Target, acyl-CoA thioesterase from Bradyrhizobium (possibly one domain of it): MDQEVRDRIADCSFRIYHRDIDMRGLVHTGTYVAYFESAANDMLRRSGVLGFFKPQPGAFAWVVRRVELTFHRPLAIDDLLHVSVTVARVGKSSLLFDGRIDRDGDALGDDPSVSASIVWVYVDASAQGAAPIPDEARAALLPLASTG
Starting binder, a 93-residue minibinder: RRIRAKVYRYDDDDDDDDDDVVEVDVDVEVSEDGKKTITLDVDVADLAKNPDIISDILAILLDLLYYVENSTEDSRFHFNLGDKYYVVSIVEN

Predicted structure:
């Protein structure tokens, strides 16, 4: 496989089906969030760090704090979507992901069809607040942000 | 132009657990070039208390955003998702 082609492969791809559209023919916005979550998991798995996001001991958990989606171009049933996610920042208790969805067949351009900014937070339910990312996980995650 | 709403969740299976009222801020902005930006932001304390509700919030997000865009102030919407109950209040349109 050509290395340049392999470097441009999205984290995952989805085709828009009837179940993904509302009665007006527009893609449900929540579907895009699910696509980005799938892409994040695939990227983290490929990077060897997905294990840090499995169920946590005690009252600790990773949760979605914030989702920001920007819609640049409309998408429709039967479009094939290529979804990519990168780690943009590793904070004390948070991860910032940047995501993009490109429609297969679109010309090379600056704007994706959808772009996203998503924040995951490590929380301690017993303290009802954010908790520091465990040192081992943080050390494994930091290099992912430097490749951006 | 911005549209704001708050989302409240109630758990019908309330015996010794509190009703889990989770405030979710939804913000919809349309730029002058027509690009729509949708932001969902949840208080960390609410997430830490109820970490299992995120999938439920994401599941109703699609209808929530439709109603936010097409509703006026003081509109209220009720959703059932399994045994959970949601109220969405539009606070600015």
């Amino acid at each position: 496989m050509d290395q340049e082609v392999r470097d441009r492969i999205a984290d995952c791809s989805f085709r828009i089906y009837h179940r993904d559209i509302d009665m007006r023919g527009l893609v449900h916005t929540g579907t895009y969030v699910a696509y980005f979550e799938s892409a994040a998991n695939d990227m983290l798995r490929r990077s060897g760090v997905l294990g840090f996001f499995k169920p946590q001991p005690g009252a600790f958990a990773w949760v979605v704090r914030r989702v920001e989606l920007t819609f640049h171009r409309p998408l429709a049933i039967d479009d094939l979507l290529h979804v990519s996610v990168t780690v943009a920042r590793v904070g004390k208790s948070s991860l910032l992901f940047d995501g993009r969805i490109d429609r297969d067949g679109d010309a090379l351009g600056d704007d994706p069809s959808v772009s996203a900014s998503i924040v995951w937070v490590y929380v301690d339910a017993s303290a009802q607040g954010a908790a520091p990312i465990p040192d081992e996980a943080r050390a494994a995650l930091l290099p992912l942000a430097s490749t951006g | 132009r911005r549209i704001r709403a708050k989302v409240y969740r109630y758990d019908d299976d309330d015996d010794d657990d509190d009703d889990d009222v989770v405030e979710v801020d939804v913000d919809v902005e349309v730029s002058e070039d027509g690009k729509k930006t949708i932001t969902l932001d949840v208080d960390v304390a609410d997430l830490a208390k109820n970490p299992d509700i995120i999938s439920d919030i994401l599941a109703i997000l699609l209808d929530l955003l439709y109603y936010v865009e097409n509703s006026t102030e003081d509109s209220r919407f009720h959703f059932n998702l399994g045994d959970k109950y949601y109220v969405v209040s539009i606070v600015e349109n």
Everything below, structures and effects alike, is computed by a structure prediction model; nobody has measured binding.

The first round combines A48F and L62Y. A48 sits on the binder's helix 1 and only grazes the target's D124 and A125; L62, on helix 2, packs against the target's H28. If the binder undergoes A48F + L62Y, its complex with the target is predicted to form about as readily, so the starting design remains the reference. F48 now rests on V123, A125 and Q128, and Y62 hydrogen-bonds to D22 and packs on L26. Against that, V44 and L47 lose their packing on R65, so gains and losses may roughly cancel.

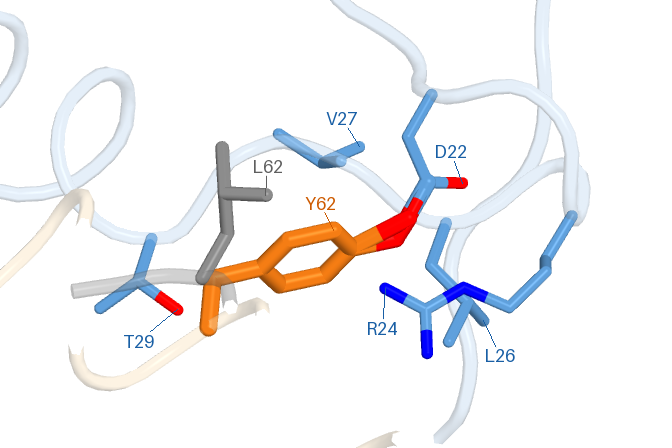
L62Y on the binder, with the old side chain in gray, the new one in orange and target residues D22, R24, L26, V27 and T29 in blue. Here and below, any dashes link polar atoms that lie close in one sampled model; the text counts only contacts that most of the models share.

The second round pairs A48L with S55K. A48 is the same lightly touching helix 1 residue, and S55, on helix 2, has no lasting contact with the target. The A48L + S55K variant is predicted to show stronger binding than the reference, and it becomes the new reference. L48 packs on the target's V123 and Q128, while K55 still finds no stable partner. The contacts do not settle how much each mutation contributes.

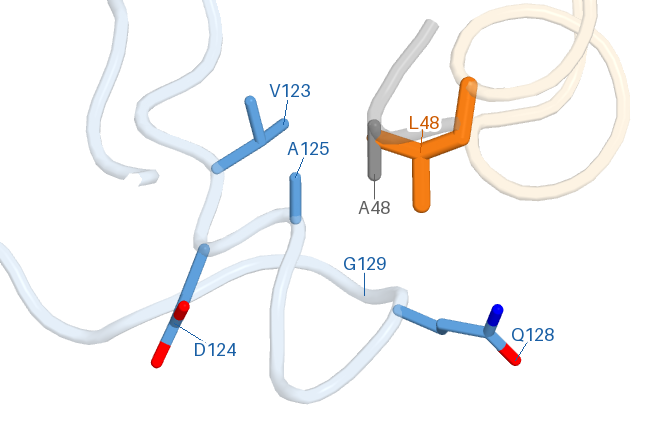
A48L on the binder, beside target residues V123, D124, A125, Q128 and G129.

The third round makes D41A + Y66F. D41, on the binder's strand 3, forms salt bridges with the target's R65 and R66 and also packs on R66. Y66, on helix 2, makes slight contact with R24. Carrying D41A + Y66F, the binder is predicted to be weaker than the reference, which stays in place. A41 still lies against R66, but the salt bridges are gone; F66 touches R24 as lightly as the tyrosine did. Losing a negative charge opposite two arginines is the likely reason, even though K55 gains a salt bridge with E37 in this model.

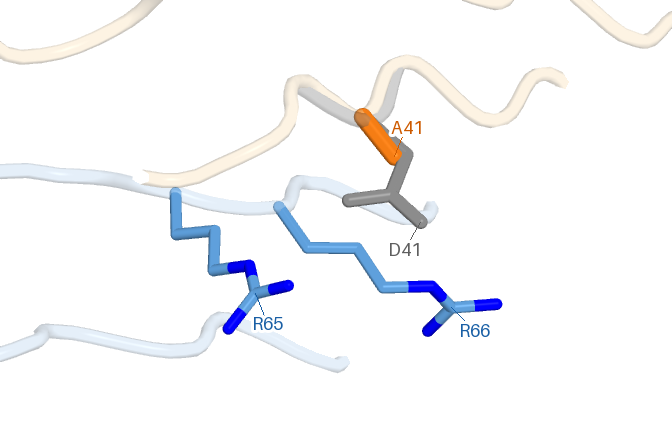
D41A on the binder, facing target residues R65 and R66.

The fourth round brings in L40E + L48R. L40 lies mid-strand 3, where its backbone hydrogen-bonds with the backbone of the target's V67. L48, on helix 1, packs on V123 and Q128. If the binder undergoes L40E + L48R, its complex with the target is predicted to form much less readily, and the reference is kept. The model does not place the variant reliably, so there are no new contacts to interpret. Two charged side chains replacing nonpolar ones, one of them beside V123, may be the problem, but the round cannot separate them.

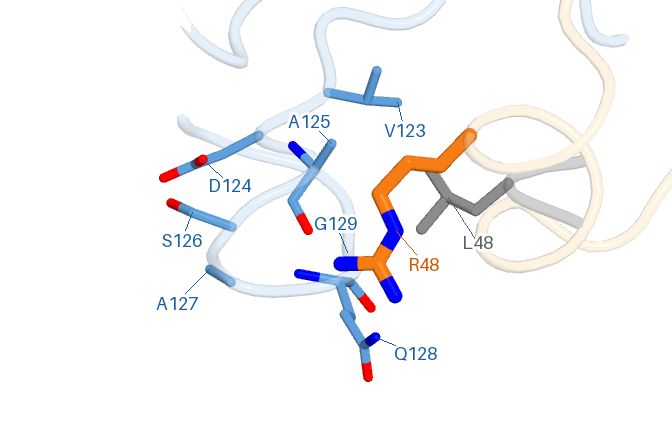
L48R on the binder, with the variant laid onto the earlier design's pose near target residues V123, D124, A125, S126, A127, Q128 and G129.

The fifth round shortens two strand 3 side chains with I38V + L40V. I38 pairs backbone to backbone with the target's L69 and packs on F71; L40 pairs the same way with V67. The I38V + L40V variant is predicted to show weaker binding than the reference, which does not change. Both backbone hydrogen bonds survive, but V38 no longer packs on F71. The smaller side chain at 38 is a plausible cause, despite new packing by T39 on R66 and by I54 on R65.

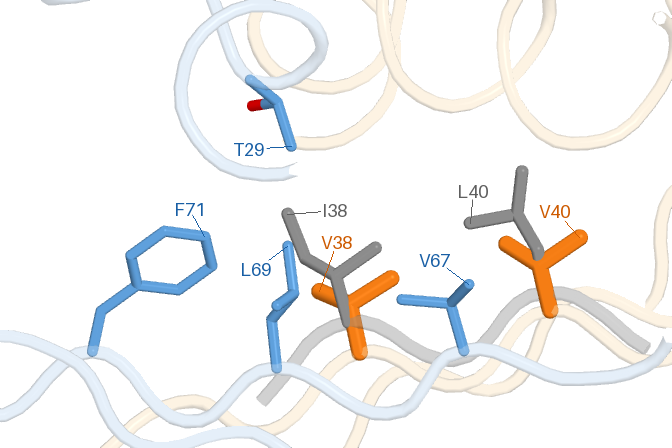
I38V and L40V on the binder, beside target residues T29, V67, L69 and F71.

The sixth round joins K35V, on strand 3, to L58T, on helix 2. K35 hydrogen-bonds to and packs on the target's H72 and forms a salt bridge with D111. L58 packs on T29, G30 and V33. Carrying K35V + L58T, the binder is predicted to be stronger than the reference, and it takes over as the reference. V35 makes only light contact with T70, F71 and H72, so the lysine's charged contact is given up. T58 still packs on T29 and V33, and its backbone now hydrogen-bonds with that of G30. L47 also packs on V64, and I54 on V67. These added contacts may outweigh the loss at 35, though the two mutations are not separated.

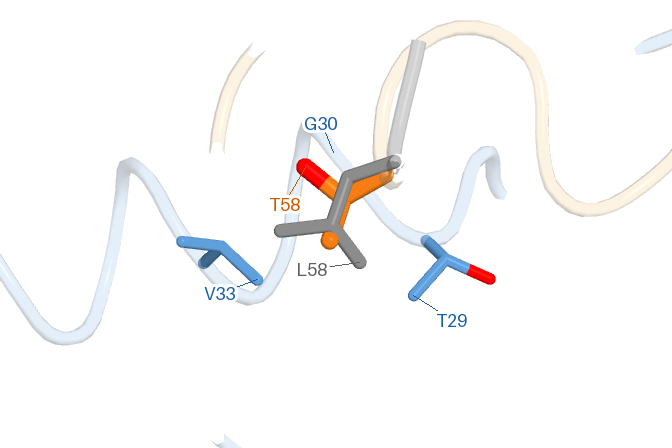
L58T on the binder, beside target residues T29, G30 and V33.

The seventh round tests L40V + L48A. L40 contributes its backbone pairing with V67, and L48 its packing on V123 and Q128. If the binder undergoes L40V + L48A, its complex with the target is predicted to form about as readily, and the reference carries on unchanged. V40 keeps the backbone hydrogen bond, and A48 lies against A125 and Q128. D43 loses a salt bridge with R65, and L47 its packing on V64. Those losses do not seem to cost much here, and the contacts do not say why.

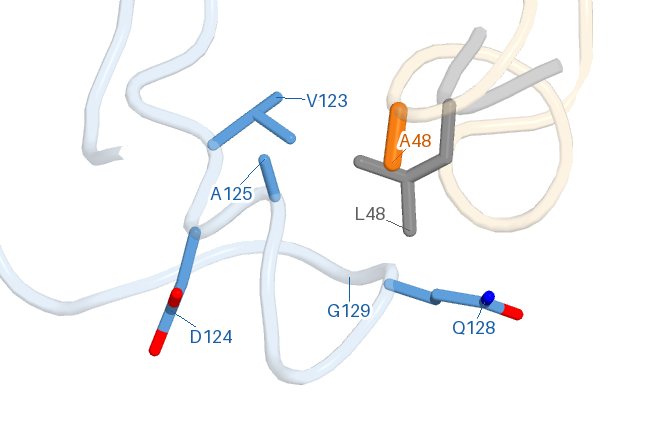
L48A on the binder, beside target residues V123, D124, A125, Q128 and G129.

The eighth round carries L47K + P51R. L47, on helix 1, packs on the target's V63, V64 and R65; P51, in the loop before helix 2, just brushes V63. The L47K + P51R variant is predicted to show much weaker binding than the reference, which is retained. K47 keeps only its packing on V63 and now sits close to R65, while R51 just reaches A61. D43 also loses its salt bridge with R65. Placing one positive charge near another is the likeliest fault, though P51R may share the blame.

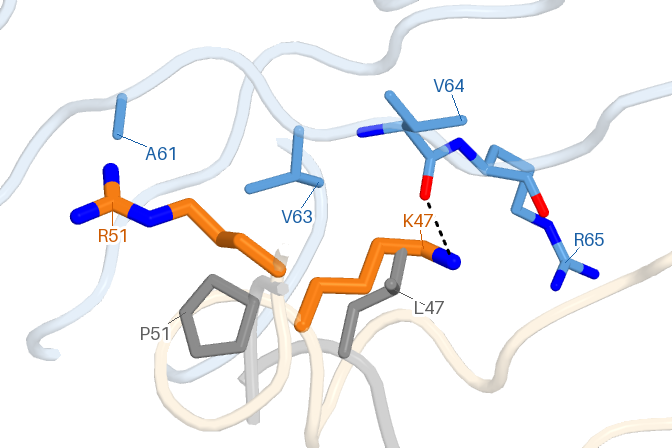
L47K and P51R on the binder, beside target residues A61, V63, V64 and R65.

The ninth round introduces V42D + A59N. V42, in the loop after strand 3, uses its backbone for hydrogen bonds to R65. A59, on helix 2, lightly touches G30. Carrying V42D + A59N, the binder is predicted to be much weaker than the reference, so neither mutation is kept. The variant has no reliable modelled pose. An aspartate near R65 might be expected to attract it, so simple charge does not explain the result, and the contacts offer nothing better.

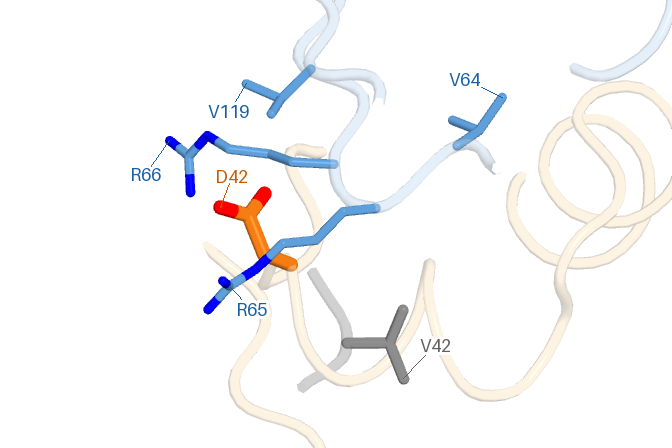
V42D on the binder, with the variant laid onto the earlier design's pose near target residues V64, R65, R66 and V119.

The tenth round changes three residues: L40S, K55L and Y66H. L40 is held to V67 through its backbone, K55 now forms a salt bridge with the target's E37, and Y66 packs on R24. If the binder undergoes L40S + K55L + Y66H, its complex with the target is predicted to form much less readily, and the reference stands. S40 keeps the backbone pairing. L55 packs on V33 and V64 but cannot form a salt bridge with E37, and H66 has only a light contact with R24. The lost positive charge at 55 probably matters, but with three mutations together it cannot be given sole blame.

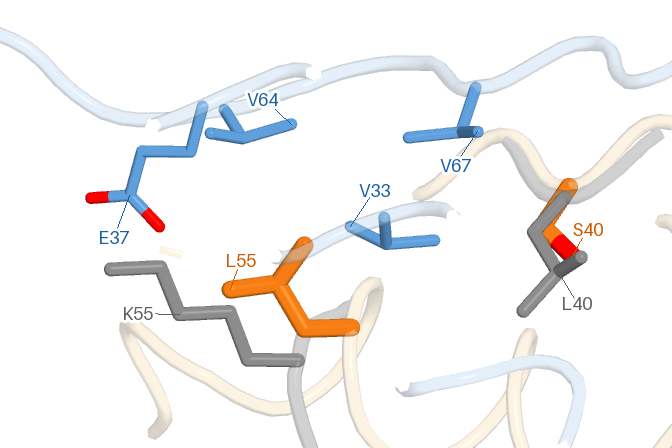
L40S and K55L on the binder, beside target residues V33, E37, V64 and V67.

The eleventh round combines V42T, L48F and E69D. V42 holds R65 through its backbone, L48 packs on V123 and Q128, and E69, on helix 2, has no lasting target contact. The V42T + L48F + E69D variant is predicted to show stronger binding than the reference, and all three mutations are carried forward. T42 keeps the same backbone hydrogen bonds, F48 packs on A125 and Q128, and D69 still touches nothing consistently. K55 gains packing on V64, while D43 loses its salt bridge with R65. These modest changes do not clearly explain the gain or show which mutation provides it.

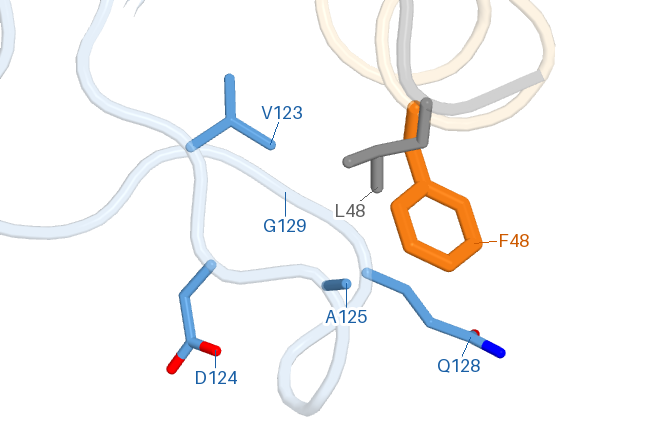
L48F on the binder, beside target residues V123, D124, A125, Q128 and G129.

The twelfth round makes L40M + K55W. L40 has its backbone pairing with V67; K55 combines a salt bridge to E37 with packing on V64. Carrying L40M + K55W, the binder is predicted to be much weaker than the reference, which is left as it was. M40 keeps the pairing and adds packing on V67. W55 packs on V33, A34 and E37, but being uncharged it cannot replace the salt bridge. That loss is a reasonable suspect, with L40M not excluded.

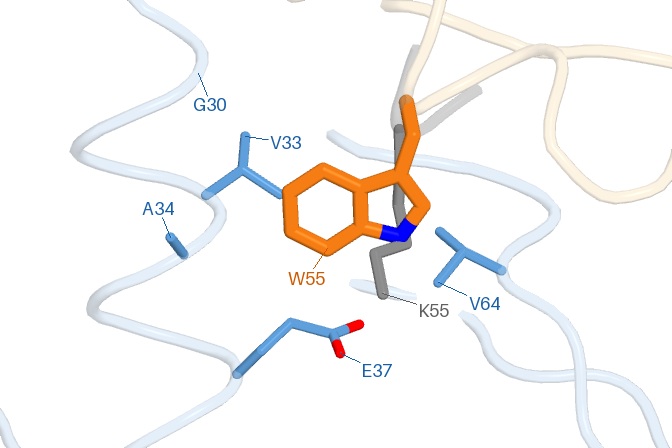
K55W on the binder, beside target residues G30, V33, A34, E37 and V64.

The thirteenth round consists of L40V, T42V and F48L. L40 and T42 hold V67 and R65 through their backbones, and F48 packs on A125 and Q128. If the binder undergoes L40V + T42V + F48L, its complex with the target is predicted to form less readily, and the reference is unchanged. Both sets of backbone hydrogen bonds remain, and L48 even touches V123 as well as A125 and Q128. K55 loses its packing on V64, but the contacts do not reveal which mutation is responsible.

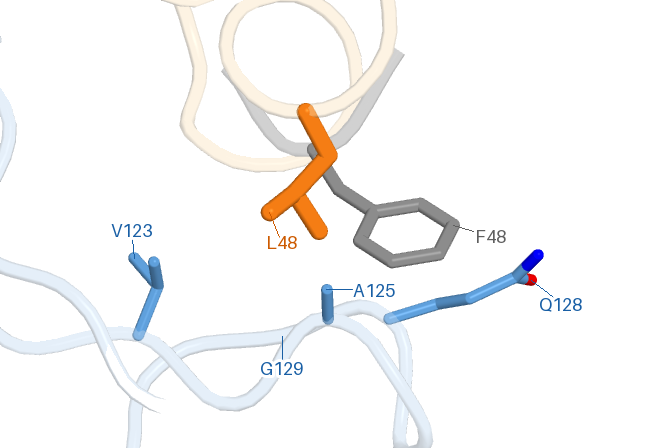
F48L on the binder, beside target residues V123, A125, Q128 and G129.

The fourteenth round sets E23L beside L40V. E23, on strand 2, has no lasting contact with the target, and L40 has its usual backbone bond to V67. The E23L + L40V variant is predicted to bind on par with the reference, which therefore stays. L23 also makes no stable contact, and V40 keeps the hydrogen bond. Elsewhere, V35, P51 and I54 gain packing on H72, V63 and R66, while T58 loses its hydrogen bond with G30 and L61 its packing on T29. The changes may simply balance.

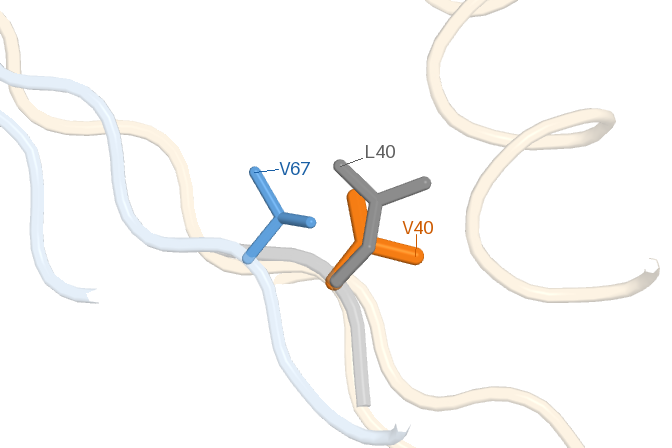
L40V on the binder, beside target residue V67.

The fifteenth round pairs T42V with E92I. T42 hydrogen-bonds to R65 through its backbone, while E92, in the loop near the binder's C-terminus, has no lasting target contact. Carrying T42V + E92I, the binder is predicted to be much weaker than the reference, which is kept. V42 retains the hydrogen bonds and adds packing on R65, and I92 remains without a stable contact. The whole pose shifts, however: I54 comes away from V64 and R65, and K55 from V64. This lost packing fits the result, but what causes the shift is unclear.

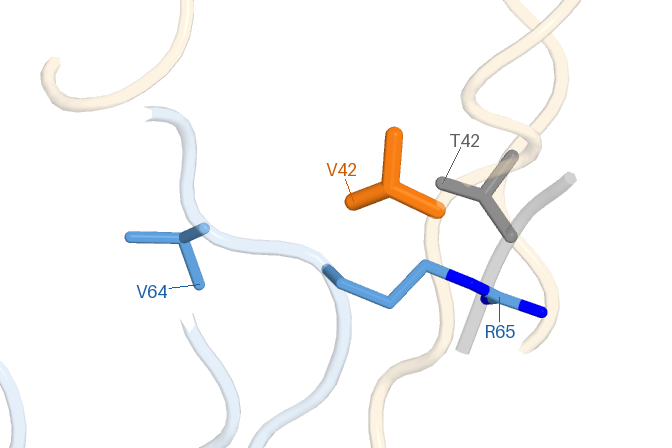
T42V on the binder, beside target residues V64 and R65.

The sixteenth round applies F48L + I54A. F48 packs on A125 and Q128, and I54, on helix 2, packs on V64, R65 and V67. If the binder undergoes F48L + I54A, its complex with the target is predicted to form much less readily, and the reference remains. L48 moves onto V123, G129 and A130, but A54 barely reaches V63. The pose shifts, and K55 loses both its salt bridge with E37 and its packing on V64. Alanine is probably too small to fill isoleucine's place, although F48L may add to the damage.

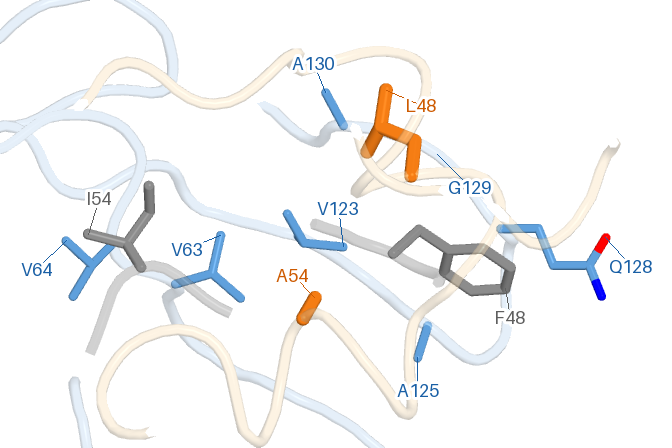
F48L and I54A on the binder, beside target residues V63, V64, V123, A125, Q128, G129 and A130.

The best design is thus the reference set in the eleventh round, carrying K35V, V42T, A48F, S55K, L58T and E69D. It is predicted to bind far better than the starting design.

Final binder: RRIRAKVYRYDDDDDDDDDDVVEVDVDVEVSEDGVKTITLDTDVADLFKNPDIIKDITAILLDLLYYVDNSTEDSRFHFNLGDKYYVVSIVEN

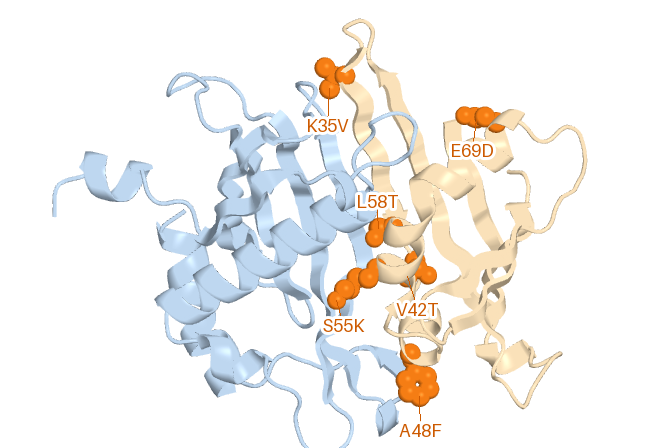
The whole final complex, with the target in pale blue, the binder in pale orange and the side chains that differ from the start shown as orange spheres.

The predictions favor a binder that lays strand 3 along the target's R65–F71 strand. Residues 36, 38, 40 and 42 carry this pairing through their backbones, yet their side chains are not all interchangeable. Isoleucine at 38 packs on F71, and shortening it is suspect. At 40, leucine is the safe choice: valine came out level in two combinations and weaker in two others, while glutamate, serine and methionine appeared only in much weaker ones. At 42, threonine is favored over valine in every round that compares them, always alongside other changes; aspartate appeared only in a much weaker pair.

Charge should complement the target. An acid at 41 suits R65 and R66, and a lysine at 55 suits E37; leucine or tryptophan there coincided with large predicted losses. A lysine at 47, close to R65, is best avoided.

The two helices need nonpolar side chains facing V63, V64 and V67: leucine at 47 and isoleucine at 54, where alanine looks too small. Position 48 accepts alanine, leucine or phenylalanine near A125 and Q128, with phenylalanine in the best design, whereas arginine was part of a large loss. Farther along helix 2, threonine at 58 fits against T29 and V33, leucines at 61 and 62 pack on T29 and L26, and tyrosine at 66 packs on R24. Replacing that tyrosine never accompanied a gain, but it was never tested alone.